Q: What are the target and the starting design?

A: The target is the gliding motility-associated lipoprotein GldH from Bacteroidaceae: MRRSCKQFIQLFFLLPAALLSAAGCHAPRGYHAFQSLPTDGWKRGDTLLFTLPRQTEPQHYHARIEVRHTGDFPYRSLWLVVSRNTVDSLTFRTDTIECVLTDPNGHFDGDGINNLYQKSFPLPDLTLPAGFTPTVKIAHHLQDRYLTGITDVGIRLY

The starting design is an 89-residue minibinder: MSIVAVFDEARGRIKQLIIQLPVGSAFSARVRRESADDGRIRLRVEIRQDGRLRAVRLTAPAADASAYSVSREGDTIYIPGVTLEEVEE

Co-folded model of the target and the binder:
Amino acid sequence: MRRSCKQFIQLFFLLPAALLSAAGCHAPRGYHAFQSLPTDGWKRGDTLLFTLPRQTEPQHYHARIEVRHTGDFPYRSLWLVVSRNTVDSLTFRTDTIECVLTDPNGHFDGDGINNLYQKSFPLPDLTLPAGFTPTVKIAHHLQDRYLTGITDVGIRLY
Amino acid sequence: MSIVAVFDEARGRIKQLIIQLPVGSAFSARVRRESADDGRIRLRVEIRQDGRLRAVRLTAPAADASAYSVSREGDTIYIPGVTLEEVEE
């Protein structure tokens, strides 16, 4: 009976696990993540939460919001309220951001095809602190109780 | 129609009001000044679409008339320096 074949298979599984563990020892610089919205709409007051990476020392990043949307989005602009506690863990600073999704002729001009678009917008630069995990909170600032057509909202630090 | 108010925390009042209609909407908009007293100016933005008249009532300080400029970008109306009082639909 070739028990070495079964032991080789078990050893083969352990090797991939060890390689994955070694690859996971490095925290990549920056942050890039999306939160999805329900297909029936983004409820007014519903806040997307982004947990930013903990730093060993303060790090400066350029920051952008990324918006994925369909042609069902009804307006020129998505308006967002963006709050973050990147200076200290107890104090949130808030900005209101206009995300213009159309060109001057009223056509959606984000990257994509077939009624699915992605577009990127600048945020002020962020310095992520050492010693705690900062949070970014994002809600829409339109009057719509359920805002249609937004599929994902993302944060990119680089 | 969606209304967005950008708040100026330092002054405790609205920095800018935005009125958005759906993209590709056919509408007309007219700004009317209502009578003012107590050092305030009342404005009414009338929006006519599909035989309907809707209105947004605004209050502004009696400041330089240029502080109440209204601009339009396609299907969106931008009004700096006002306070929203009422939406009539």

All structures here are computed models, and the binding outcomes are predicted from them rather than measured.

Q: How does the binder sit?

A: Its first strand runs along target H141 to D144. Binder I3 and A5 form backbone hydrogen bonds with target Q143 and H141, while S2 bonds to Q143 and D144. Binder V4, V6 and I18 lie against target W79, and binder S2, Q20, P22 and V23 surround target Y75. Binder Y78 hydrogen-bonds to target R76 and E98.

Q: In the opening round, what's the predicted binding outcome of E73Q with Y78E?

A: A reduction. Binder position 73, on strand 6, loses its faint contact with target R76. On strand 7, glutamate gives up the tyrosine's bonds to target R76 and E98, perhaps because it is shorter and shares E98's charge. Binder V23 gains contact with target R76, but V6 loses target T96. The starting design remains the incumbent, the best so far.

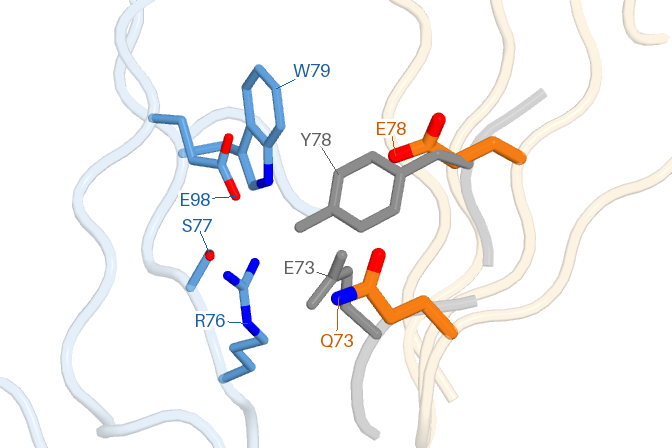
Y78E and E73Q near target R76, W79 and E98, with old side chains gray, new ones orange and target residues blue. Dashes in these pictures mark polar contacts in a single prediction; the discussion ignores those that don't recur across predictions.

Q: Will the target be bound less tightly after M1A?

A: Yes, less tightly, the prediction says. The terminal methionine only grazes target Y75 and Q143, yet with alanine the model cannot place the binder reliably. Such light contacts hardly explain that.

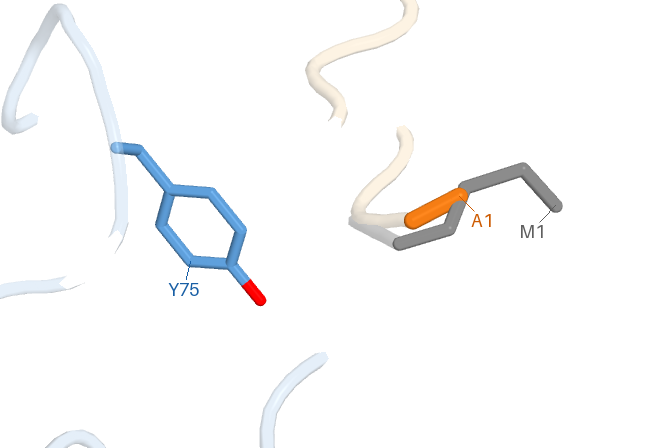
M1A beside target Y75.

Q: Suppose L58I and P80S were introduced. What would happen to binding?

A: It is predicted to improve. Neither position, on strands 5 and 7, holds a lasting contact with the target before or after. The benefit may come through the binder's own fold, since isoleucine and serine generally suit strands better than leucine and proline, respectively. Both replacements enter the incumbent, with their separate contributions unknown.

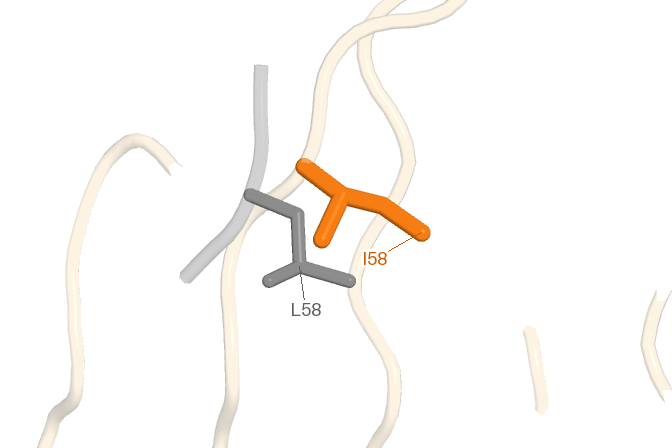
L58I, with no target residue close enough to draw.

Q: If you tried E73R, what would you anticipate?

A: A decline in modelled binding. The light touch on target R76 disappears, and binder Y78 no longer rests against target E98. Putting a positive charge near an arginine may be unfavorable in this setting.

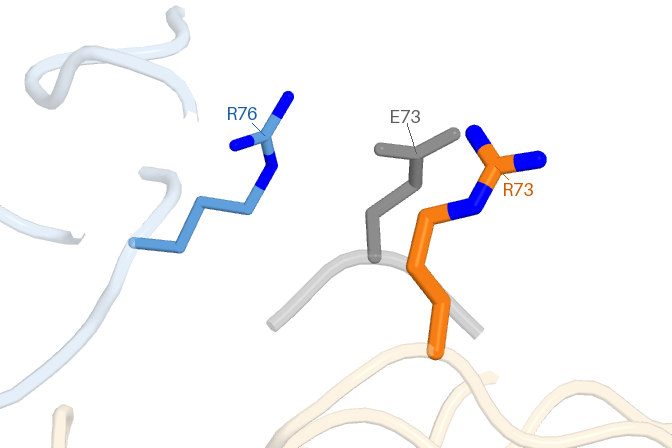
E73R near target R76.

Q: What's the computed outcome of I3L with Y78F?

A: A reduction. Leucine still leans on target Q143, but the backbone hydrogen bond is gone. Phenylalanine, lacking tyrosine's hydroxyl, loses the bonds to target R76 and E98 and merely brushes R76. Either loss could be responsible.

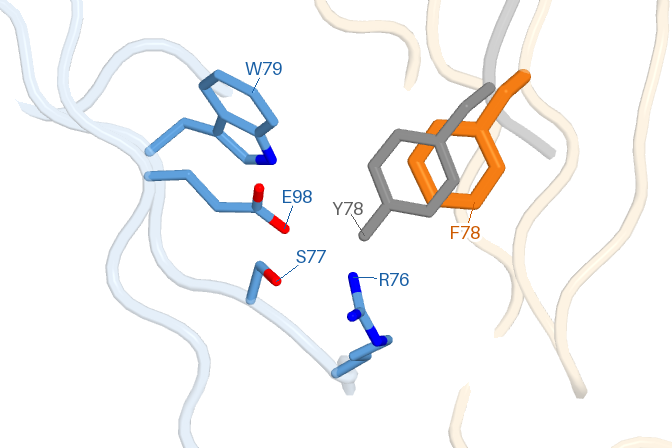
Y78F near target R76, W79 and E98.

Q: Will the target be bound less tightly after E9D and P22F?

A: Yes, weaker binding is expected. Both are loop replacements. The shorter aspartate loses a marginal contact with target T94. Phenylalanine keeps target Y75 and adds P74, against which binder V23 now also rests. The extra contact does not pay, possibly because the loop loses proline's rigidity, though E9D may share the blame.

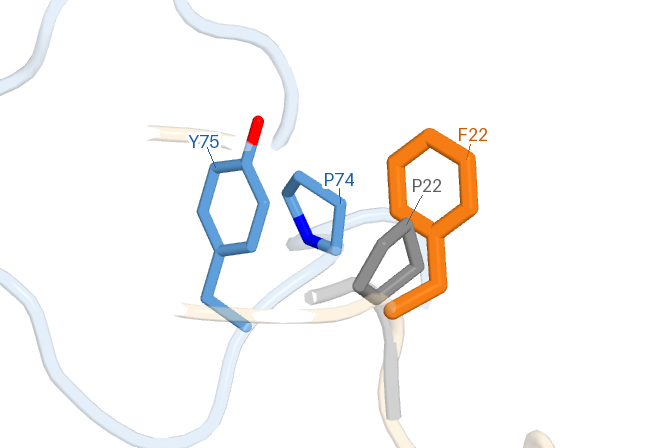
P22F beside target P74 and Y75.

Q: Suppose I18M and Y78P were introduced. What would happen?

A: Predicted binding weakens greatly, and the binder's placement becomes uncertain. Methionine puts a more flexible chain on strand 2, where isoleucine meets target W79. Proline removes the group that bonds to target R76 and E98 and could distort strand 7. This round cannot separate the two effects.

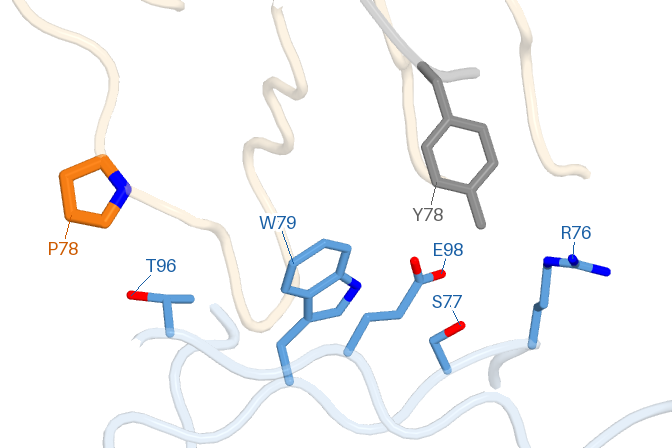
Y78P near target R76, W79 and E98, with the variant laid onto the earlier design's pose.

Q: If you tried V4I, E34L, I41V and Y78F together, what would you anticipate?

A: A steep decline in computed binding. Isoleucine 4 keeps valine's partners, target W79, H141 and L142. Positions 34 and 41, on strands 3 and 4, stay clear of the target. Phenylalanine 78 loses its hold on target R76 and E98, a plausible cost. New contacts from binder E9 to target T94 and binder V23 to target R76 do not compensate.

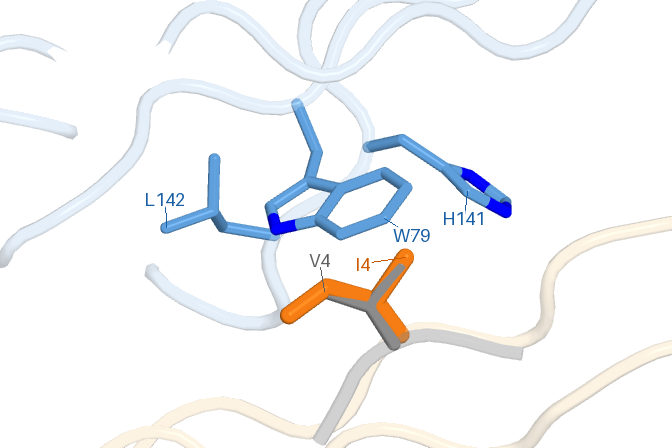
V4I among target W79, H141 and L142.

Q: What's the predicted outcome of V4I alone?

A: A reduction, though smaller than with the combination. The residue still meets target W79, H141 and L142, so the contacts offer no explanation. Valine may already fill this hydrophobic space, leaving little room for another carbon.

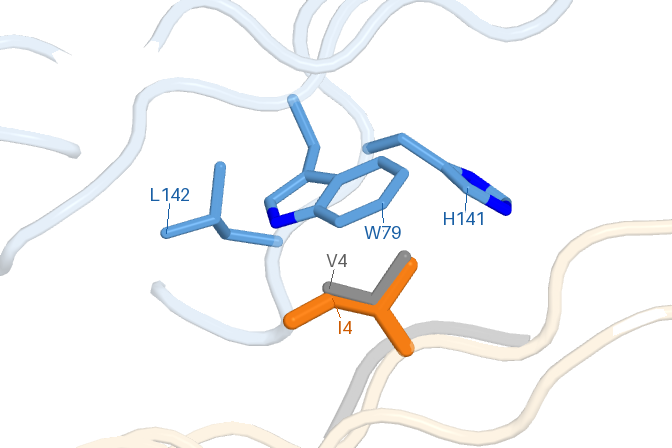
V4I on its own, against target W79, H141 and L142.

Q: Will the target be bound less tightly after P22D?

A: Yes, far less tightly in the prediction, with no dependable placement. Proline lays a rigid, nonpolar ring against target Y75. Aspartate probably suits that aromatic surface poorly and, like phenylalanine, leaves the loop less constrained.

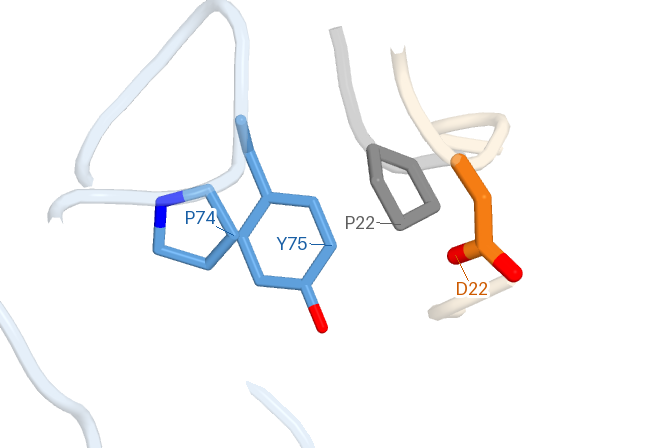
P22D near target P74 and Y75, with the variant laid onto the earlier design's pose.

Q: Suppose V23F were introduced. What would happen?

A: Binding is expected to weaken sharply, and the model settles on no trustworthy arrangement. This loop valine nestles against target Y75 and G106 while its backbone bonds to that of target P74. A phenyl ring may be too bulky there.

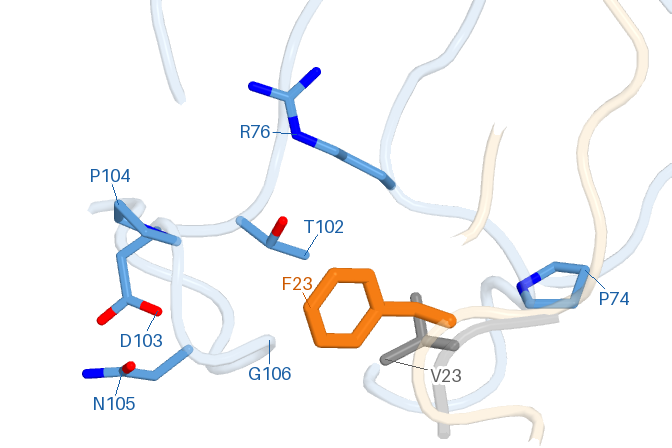
V23F near target P74, R76 and the T102 to G106 stretch.

Q: If you tried E73Q alone, what would you anticipate?

A: Essentially no change in predicted binding, so the incumbent stays. Glutamine turns a faint contact with target R76 into a hydrogen bond, to no evident benefit. This points to Y78E as the likelier culprit in the opening round.

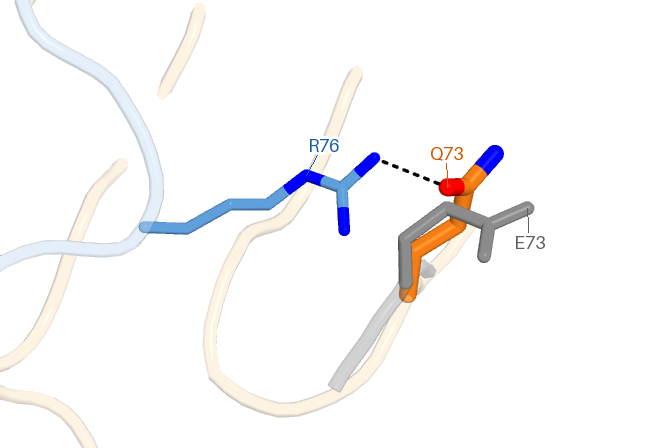
E73Q beside target R76.

Q: What's the modelled outcome of T76S?

A: An improvement, and the replacement joins the incumbent. Binder residue 76, on strand 7, only skims target R76 as either threonine or serine. Serine keeps the hydroxyl and sheds a methyl group, but the contacts do not reveal why that helps.

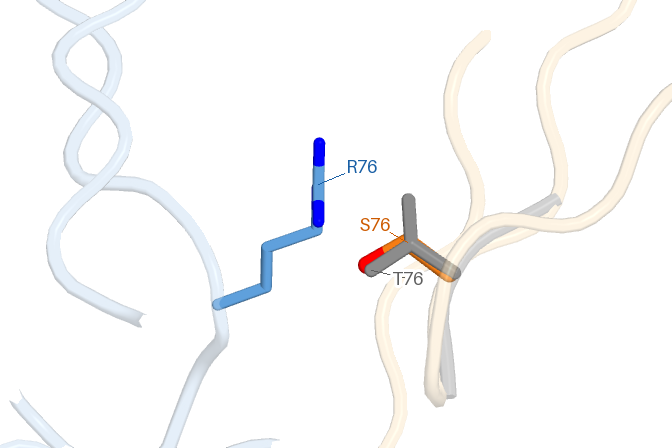
Binder T76S beside target R76.

Q: Will the target be bound less tightly after V23N?

A: Yes, predicted binding falls a long way, and the binder's position is again in doubt. Asparagine is near valine in size but polar, so it probably fits poorly against target Y75 and G106. Together with V23F, this suggests the site cares about both size and hydrophobicity.

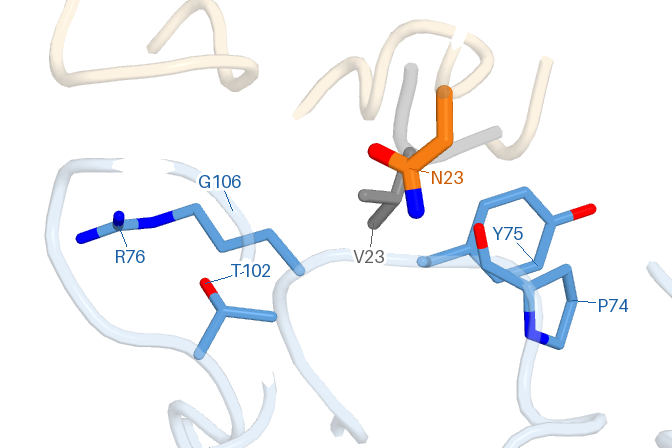
V23N near target P74, Y75 and G106, with the variant laid onto the earlier design's pose.

Q: Suppose I18V, A29W, R57F and E73R were introduced. What would happen?

A: Binding is predicted to improve, and all four are carried forward. The smaller valine preserves contact with target W79. The new aromatics, on strands 3 and 5, stay off the target like their predecessors, so any effect is presumably indirect. Glutamate 73, which in the incumbent rests against target R76, gives way to an arginine that only grazes it. No single replacement can be credited. Since E73R alone hurt earlier, either the others outweigh it or its effect depends on context.

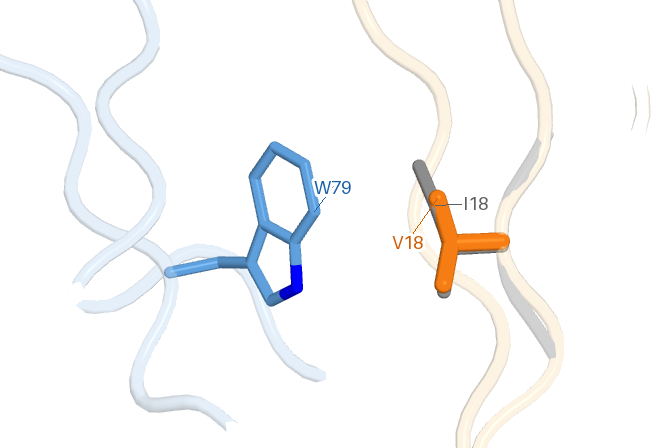
I18V against target W79.

Q: Which design is best overall?

A: The one carrying I18V, A29W, R57F, L58I, E73R, T76S and P80S: MSIVAVFDEARGRIKQLVIQLPVGSAFSWRVRRESADDGRIRLRVEIRQDGRLRAVFITAPAADASAYSVSRRGDSIYISGVTLEEVEE

Its predicted binding is far better than the start's, and its interface is modelled with confidence. The original contacts persist, and binder Y78 now also lies against target R76.

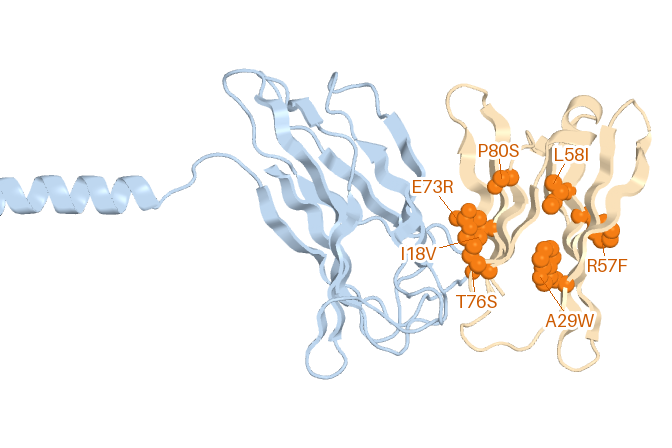
The final complex, with the target pale blue, the binder pale orange and side chains that differ from the start as orange spheres.

Q: What does this target want from a binder?

A: The predictions favor a strand along target H141 to D144, keeping the hydrogen bonds of binder S2, I3 and A5. Target W79 suits compact, branched hydrophobic side chains: valine at binder 4 and 6, and valine or isoleucine at 18. Around target Y75, the favored arrangement retains Q20, a rigid proline at 22 and a small nonpolar valine at 23. Tyrosine appears best at 78, where it bonds to target R76 and E98, although it is never replaced alone.

The models disfavor extra bulk at 4 or 23, aspartate at 22, asparagine at 23 and trimming M1 to alanine. They favor preserving the central contacts while varying the rim and positions away from the target.